Nanobody substitutions against a DUF2325 protein

The target is a DUF2325 domain-containing protein from Sandaracinus amylolyticus, and the sequence used here may be just one domain of it.

Target sequence: MRLALIGGISRSADTYRKLAGDMGHALEVHDGEVGGRGSVGLRSVIARADVVLVLTDVNSHGAVGIARREAREAGKPAVLLRRCGLARLRALLETL

Starting nanobody (VHH): EVQLVESGGGLVQAGGSLRLSCVASGISISNDNMAWYRQPPGNERDWVATIFPRGAIYADSVKGRFTVSRDNAKNTLYLQMNSLEPEDTATYYCWDLPNRIWGQGTLVTVSS

Here is the predicted structure of the unmutated complex.
């Protein structure tokens, strides 16, 4: 499956992508920026995903709201998480 | 023609239970990603639960109370709803993601 992680920290993104890839999934990361040009990519990332993970600790309340609305309009599950470490990502991926 | 038809909604007191059904025709739903959504009166449609071929995920508001399942022999998706609360009042829709098909909805009313 394809997962979208909204609000992921880019310096760790390759580690998260590798974990998902090793388990037979694909992870796309979006930084959660919705001002200016940032929102152009968010809708596309959500549209490609089967599951959307929205990190609430690193996103603005507005960005969380936009991600939830876009996921709802696309018919995609939006899982809200305060944070998502590698152990939590692995546990989620095991349920898919 | 491809259709999803929900049933099992009704009026129930808080603390009660209901099981919703979504019967598919014209397609096989085996191994599809399928979901339940709900639309409370005057509000937007909210995600409730999604079933994958090997597992399921739930919105925080229903986790532990609702269970999504399917019966491939009957081509039917289920939502078991326990410990119902007035805030669960909504029209419930099933959704087949690969084919992008909504059902017509079934109304659940939870009274206090």
């Amino acid at each position: 499956m394809r997962l979208a992680l909204i609000g992921g920290i880019s310096r760790s993104a390759d580690t998260y992508r590798k974990l998902a890839g090793d388990m037979g999934h694909a992870l796309e990361v979006h930084d959660g920026e919705v001002g200016g040009r940032g929102s152009v990519g968010l809708r596309s990332v959500i549209a490609r995903a089967d599951v959307v993970l929205v990190l609430t600790d690193v996103n603005s309340h507005g960005a969380v709201g936009i991600a939830r609305r876009e996921a709802r309009e696309a018919g995609k599950p939006a899982v809200l998480l305060r944070r998502c470490g590698l152990a939590r990502l692995r546990a989620l991926l095991e349920t898919l | 023609e491809v259709q999803l038809v929900e049933s099992g909604g009704g009026l129930v007191q808080a603390g009660g239970s209901l099981r919703l059904s979504c019967v598919a025709s014209g397609i096989s739903i085996s191994n599809d990603n399928m979901a339940w959504y709900r639309q409370p009166p005057g509000n937007e449609r909210d995600w409730v639960a999604t079933i994958f071929p090997r597992g399921a995920i739930y919105a925080d508001s229903v986790k532990g109370r609702f269970t999504v399942s399917r019966d491939n022999a009957k081509n039917t998706l289920y939502l078991q709803m326990n410990s119902l609360e007035p805030e669960d009042t909504a029209t419930y829709y099933c959704w087949d993601l690969p084919n992008r098909i909504w059902g017509q909805g079934t109304l659940v009313t939870v009274s206090s």

The target's site combines strand residues (Val51, Ala78, Val79, Leu80), helix residues (Arg72, Ala74, Leu92, Glu94, Thr95) and loop residues (Met1, Asp50, Gly75, Lys76, Pro77, Leu96). Numbering runs sequentially along each chain rather than following an antibody scheme. All structures are computed, and each change in binding is a structure prediction model's assessment of the interface, not a measurement.

In the starting design, the nanobody's CDR2 lies against a hydrophobic patch formed by target Met1, Val51, Pro77 and Leu96. Framework Tyr37 and CDR3 Trp95 hydrogen-bond to the backbone of the target's Gly75 loop. Framework Trp47 covers target Pro77 and Val79, while framework Glu44 forms a salt bridge with target Arg72. Each trial modifies the incumbent, meaning the best design so far, and is compared with it.

1. F52G removes the side chain of Phe52 in CDR2, which rests against target Met1, Val51 and Leu96. The substitution is predicted to diminish binding, so the starting design remains the incumbent. The variant cannot be placed reliably on the target. Glycine probably leaves the hydrophobic patch uncovered and may also loosen the loop.

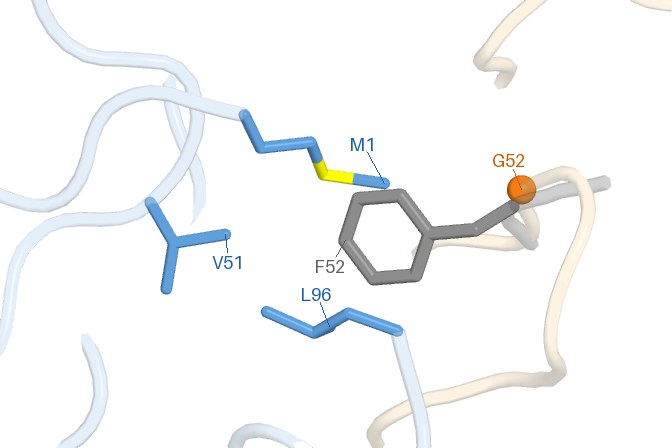
F52G laid onto the earlier design's pose, with the old side chain in gray, the new residue in orange, and target Met1, Val51 and Leu96 in blue. Here and below, any dashes link polar atoms that lie close in one sampled model; the description keeps to bonds found in a majority of the models.

2. N33F puts an aromatic ring in CDR1, where Asn33 only grazes target Met1 and Asp50. Predicted binding is greatly diminished, and the substitution is dropped. No dependable bound arrangement emerges. One possibility is that the ring is too bulky for this position, or sits poorly beside the charged Asp50.

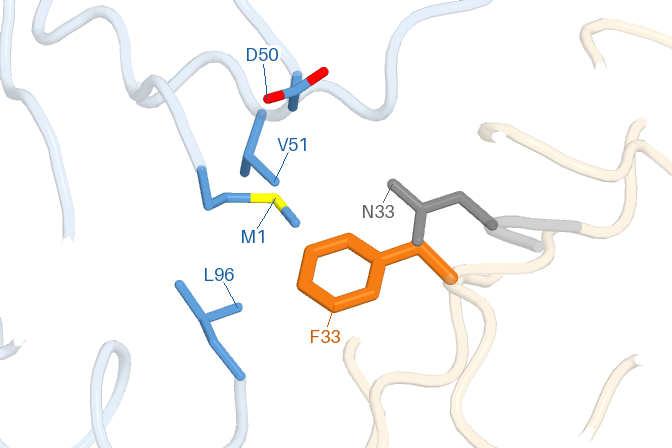
N33F near target Met1, Asp50, Val51 and Leu96.

3. F52L and G55T alter CDR2 together. Phe52 covers target Met1, Val51 and Leu96, while Gly55 brushes target Thr95. The pair is predicted to diminish binding sharply and is not kept. The docking becomes uncertain. Leucine may fit the patch less well than a flat ring, or threonine may strain a turn that suits glycine, but the two effects cannot be separated.

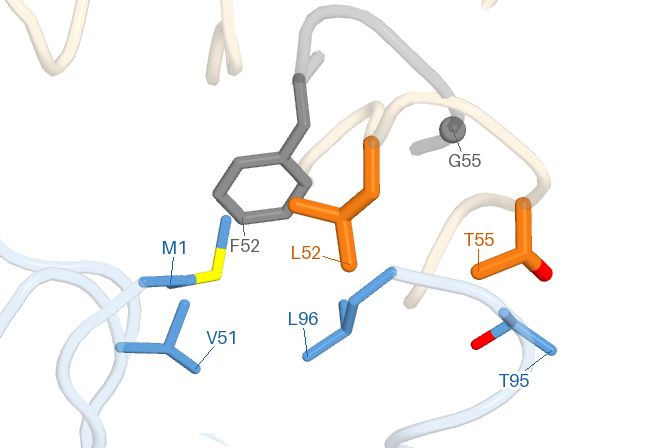
F52L and G55T with target Met1, Val51, Thr95 and Leu96.

4. F52D places a negative charge where the nanobody's ring meets target Met1, Val51 and Leu96. A large drop in binding is predicted, and the incumbent stands. There is no trustworthy complex to inspect, but burying a carboxylate among nonpolar groups is generally costly, since it sheds water without gaining a partner.

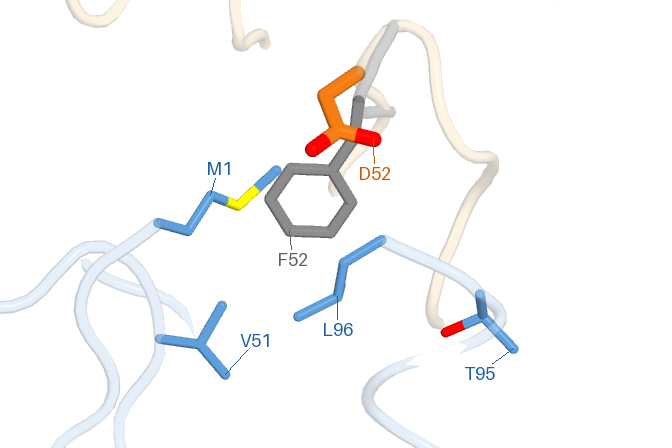
F52D laid onto the earlier design's pose, beside target Met1, Val51, Thr95 and Leu96.

5. F52V offers a small, branched hydrophobic side chain in place of the ring that touches target Met1, Val51 and Leu96. This is predicted to diminish binding, and Phe52 stays. The variant's placement is unresolved. Hydrophobicity alone appears insufficient, perhaps because valine cannot reach across the patch.

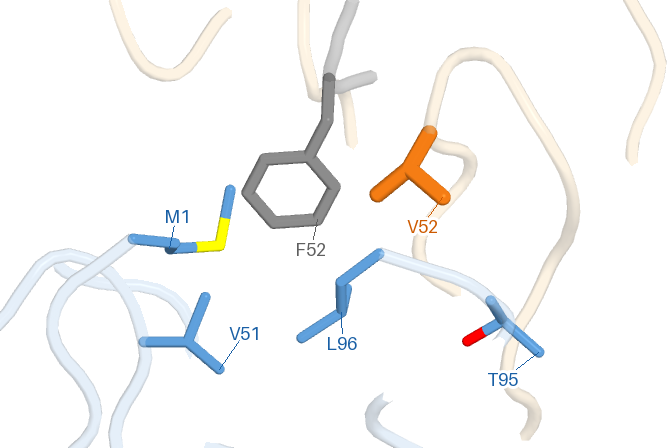
F52V alongside target Met1, Val51, Thr95 and Leu96.

6. R54Y exchanges the long, charged Arg54 of CDR2, in light contact with target Thr95 and Leu96, for an aromatic residue. The prediction is for strongly diminished binding, so the variant is set aside. It has no reliable docked structure. The loss of such light contacts hardly explains the result, though a rigid ring may be awkward beside the end of the target chain.

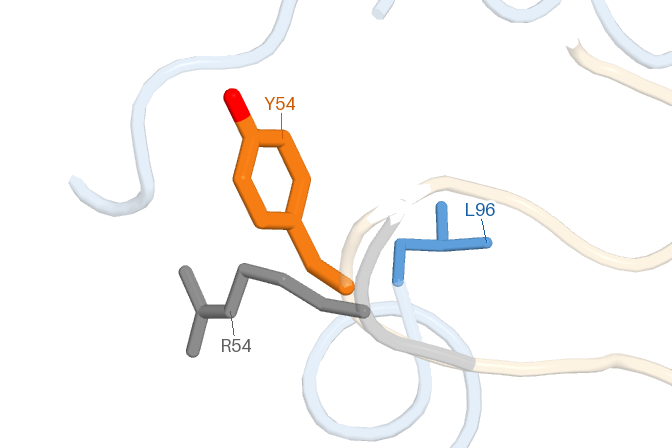
R54Y next to target Leu96.

7. S28T and R54K are both conservative substitutions. Ser28 in CDR1 has no persistent contact with the target, and Arg54 skims target Thr95 and Leu96. Together they are predicted to boost binding, and both enter the new incumbent. Thr28 still has no lasting contact, and Lys54 touches the same residues just as lightly. Nanobody Tyr37 even loses its hydrogen bond and packing with target Gly75. The contacts do not explain the gain, and neither substitution can be credited alone.

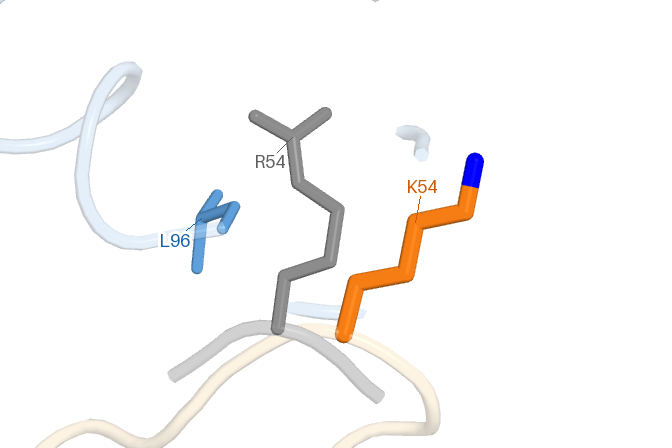
R54K, one of this trial's two substitutions, near target Leu96.

8. K54V shortens and neutralizes the CDR2 side chain that brushes target Thr95 and Leu96. Binding is predicted to diminish, and Lys54 is retained. Val54 keeps only a faint contact with Leu96. The position may prefer length and flexibility, or a positive charge near the target's C-terminus.

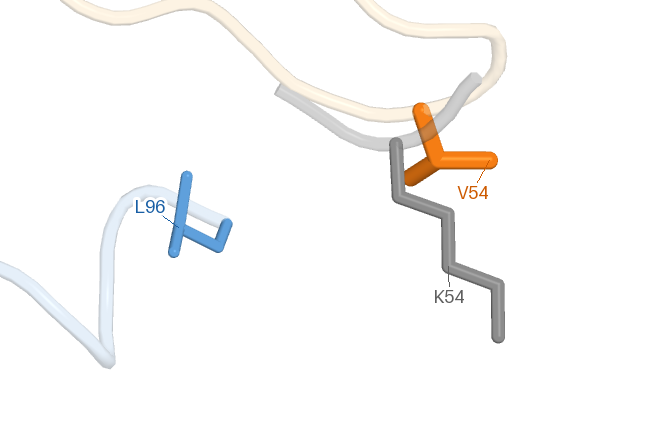
K54V beside target Leu96.

9. I57V trims one carbon from Ile57 in CDR2, which nestles against target Val51 and Pro77. The trim is predicted to diminish binding severely and is discarded. The model no longer settles on a bound position. Isoleucine probably completes a close hydrophobic fit, showing how a chemically conservative substitution can still be costly.

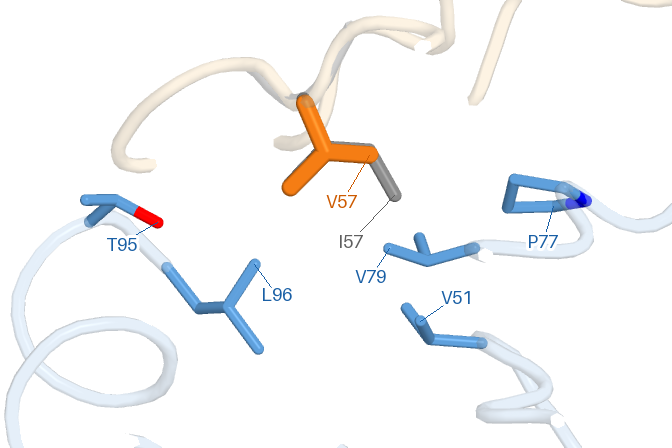
I57V laid onto the earlier design's pose, among target Val51, Pro77, Val79, Thr95 and Leu96.

10. F52N makes the CDR2 residue over target Met1, Val51 and Leu96 polar, while R100A truncates a CDR3 arginine that grazes target Ala74. Predicted binding is much diminished, leaving the incumbent unchanged. No convincing complex forms in the model. Losing Phe52 could be enough, given the earlier single substitutions, so the effect of Ala100 remains unknown.

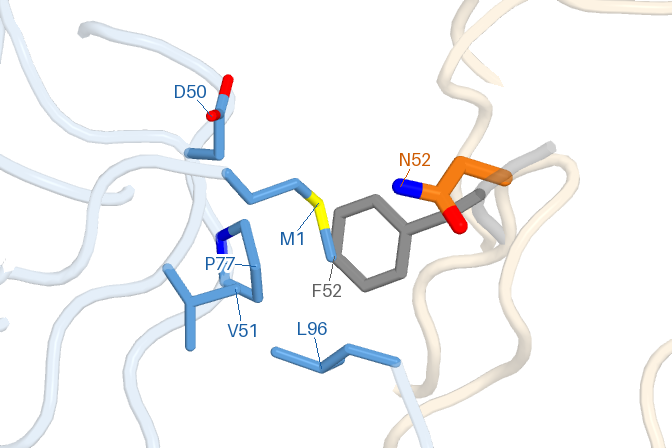
F52N laid onto the earlier design's pose, with target Met1, Asp50, Val51, Pro77 and Leu96.

11. T50P replaces Thr50 of CDR2, which leans on target Pro77, and R100N replaces the CDR3 arginine at the edge of target Ala74. The combination is predicted to diminish binding greatly and goes no further. Its orientation on the target is uncertain. Proline could distort the strand leading into the CDR2 loop, but Asn100 may also contribute.

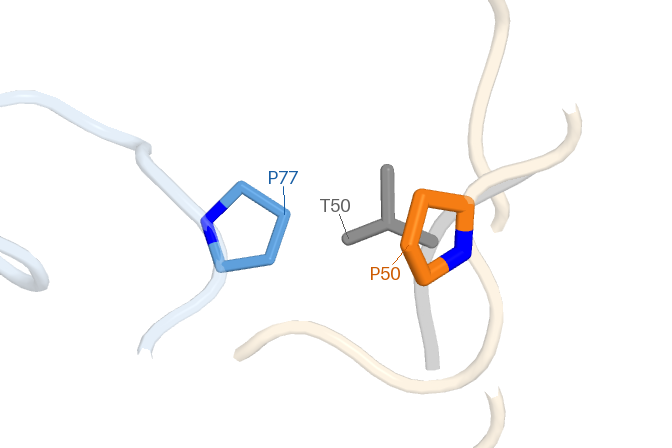
T50P facing target Pro77.

12. F52S puts a small hydroxyl-bearing residue in place of the ring on target Met1, Val51 and Leu96. Alongside it, L97I reshapes the CDR3 leucine that now lies against target Gly75 and Lys76. A steep fall in binding is predicted, and neither is kept. The docking is unreliable. Uncovering the hydrophobic patch is a plausible cause, and Ile97 cannot be judged separately.

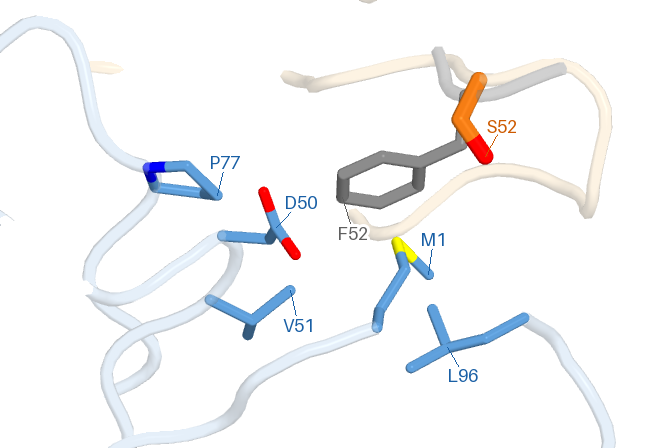
F52S laid onto the earlier design's pose, near target Met1, Asp50, Val51, Pro77 and Leu96.

13. L97Q gives CDR3 a polar amide where leucine contacts target Gly75 and Lys76. This is predicted to boost binding greatly, and the variant becomes the incumbent. Gln97 hydrogen-bonds to the backbone of target Asp50, and nanobody Tyr37 regains its hydrogen bond and packing with Gly75. Glutamine likely has the reach and polarity to satisfy an exposed backbone group, which leucine's side chain cannot do.

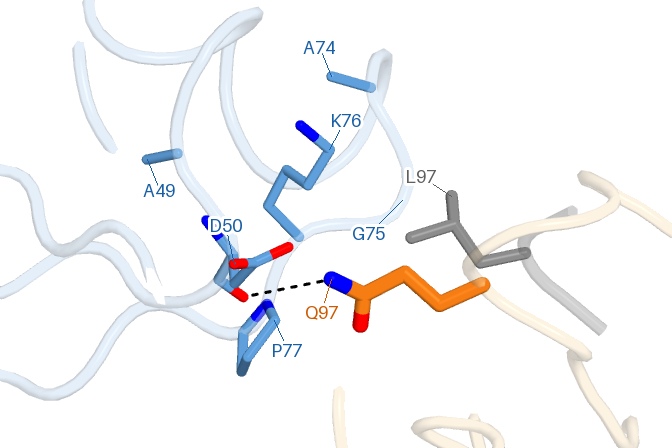
L97Q among target Ala49, Asp50, Ala74, Gly75, Lys76 and Pro77.

14. N33P introduces proline into CDR1, where asparagine makes glancing contact with target Met1 and Asp50. The model predicts a boost in binding, so Pro33 joins the incumbent. It sits firmly against Met1, although nanobody Thr50 loses contact with target Pro77. Proline's compact nonpolar ring may suit the methionine and steady the loop without the bulk that phenylalanine brought.

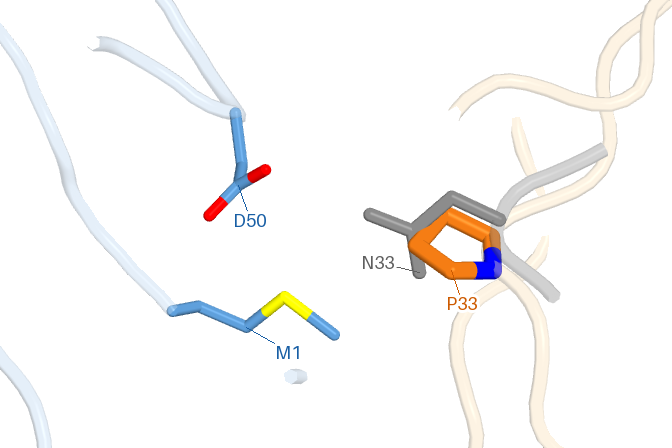
N33P beside target Met1 and Asp50.

15. K54Y changes a CDR2 lysine that, in the current incumbent, lies against target Thr95 and Leu96 and shares a backbone-to-backbone hydrogen bond with Thr95. The substitution is predicted to diminish binding heavily, and lysine stays. Tyr54 only brushes Leu96. Both its own backbone bond to Thr95 and that of nanobody Gly55 are absent, and Pro33 loses target Met1. The ring seems to displace the loop, illustrating how a side chain can govern backbone contacts.

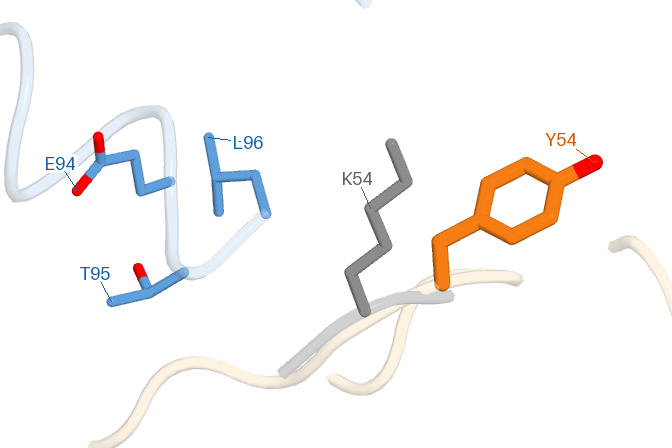
K54Y with target Glu94, Thr95 and Leu96.

16. F52T substitutes a small, branched polar residue for the CDR2 ring spanning target Met1, Val51 and Leu96. Predicted binding is sharply diminished, and the incumbent holds. Thr52 reaches only Leu96. The nanobody loses the Glu44 salt bridge to target Arg72, the Ile57 contact with Pro77 and the Trp95 hydrogen bond to Gly75. Its Asp46 and Asp60 newly touch target Arg72 and Leu80, respectively. These scattered changes suggest that Phe52 helps position the whole nanobody.

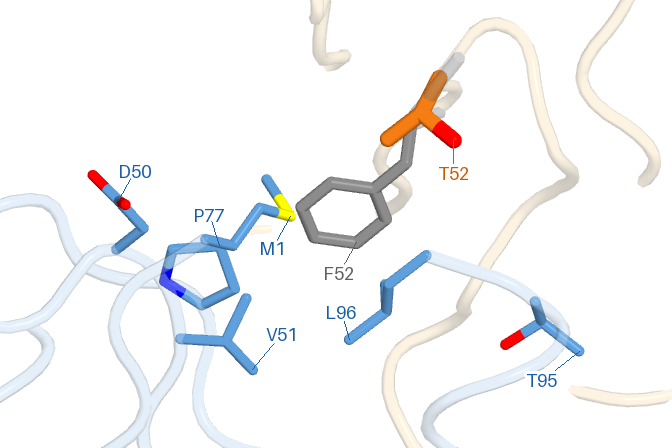
F52T amid target Met1, Asp50, Val51, Pro77, Thr95 and Leu96.

17. K54R restores arginine in CDR2, where lysine contacts target Thr95 and Leu96 and bonds to Thr95 through its backbone. Binding is predicted to be essentially unchanged, and the incumbent keeps Lys54. Arg54 lies against both residues, though without the backbone hydrogen bond. Either long, positive side chain appears to serve in this background, which cautions against assigning the gain in trial 7 to lysine alone.

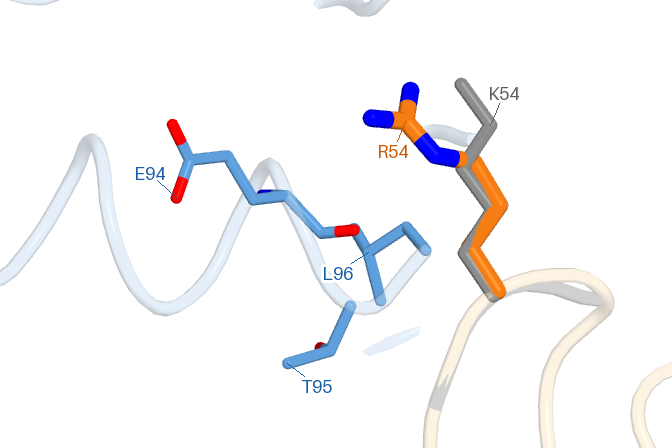
K54R next to target Glu94, Thr95 and Leu96.

The best design overall comes from trial 14 and carries S28T, N33P, R54K and L97Q. It is predicted to bind far better than the starting nanobody, and its interface is modelled with confidence.

Final sequence: EVQLVESGGGLVQAGGSLRLSCVASGITISNDPMAWYRQPPGNERDWVATIFPKGAIYADSVKGRFTVSRDNAKNTLYLQMNSLEPEDTATYYCWDQPNRIWGQGTLVTVSS

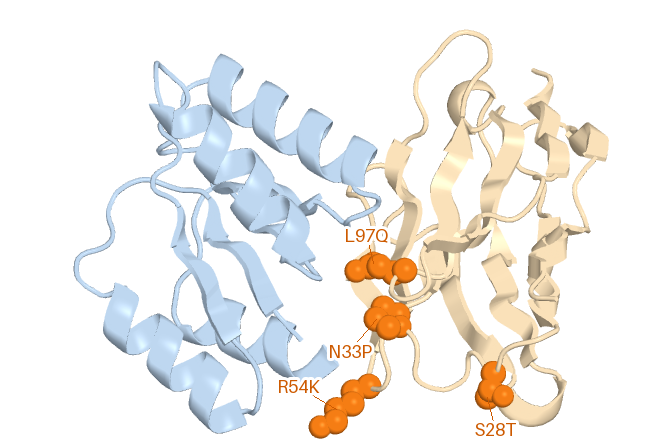
The whole final complex, with the target in pale blue, the nanobody in pale orange and the side chains that differ from the start as orange spheres.

For this target, the predictions favor closely fitted hydrophobic cover over Met1, Val51, Pro77 and Leu96. On the nanobody, that means the aromatic Phe52, the full length of Ile57 and a compact proline at position 33. Around that patch they favor hydrogen bonds to the target's backbone, especially from Gln97 to Asp50. A long, flexible, positive residue, lysine or arginine, suits position 54 beside target Thr95 and Leu96, with neighboring Gly55 bonding to the Thr95 backbone in the final model.

That model also has nanobody Tyr37 bonding to the backbone of target Gly75 and Lys76, Trp95 to Gly75 and Arg100 to Ala74. Nanobody Trp47 covers target Pro77 through Val79, and Glu44 pairs with Arg72. None of these nanobody residues is substituted alone, so their individual importance is untested. The predictions argue against smaller or polar residues at 52, valine at 57, phenylalanine at 33, and tyrosine or valine at 54.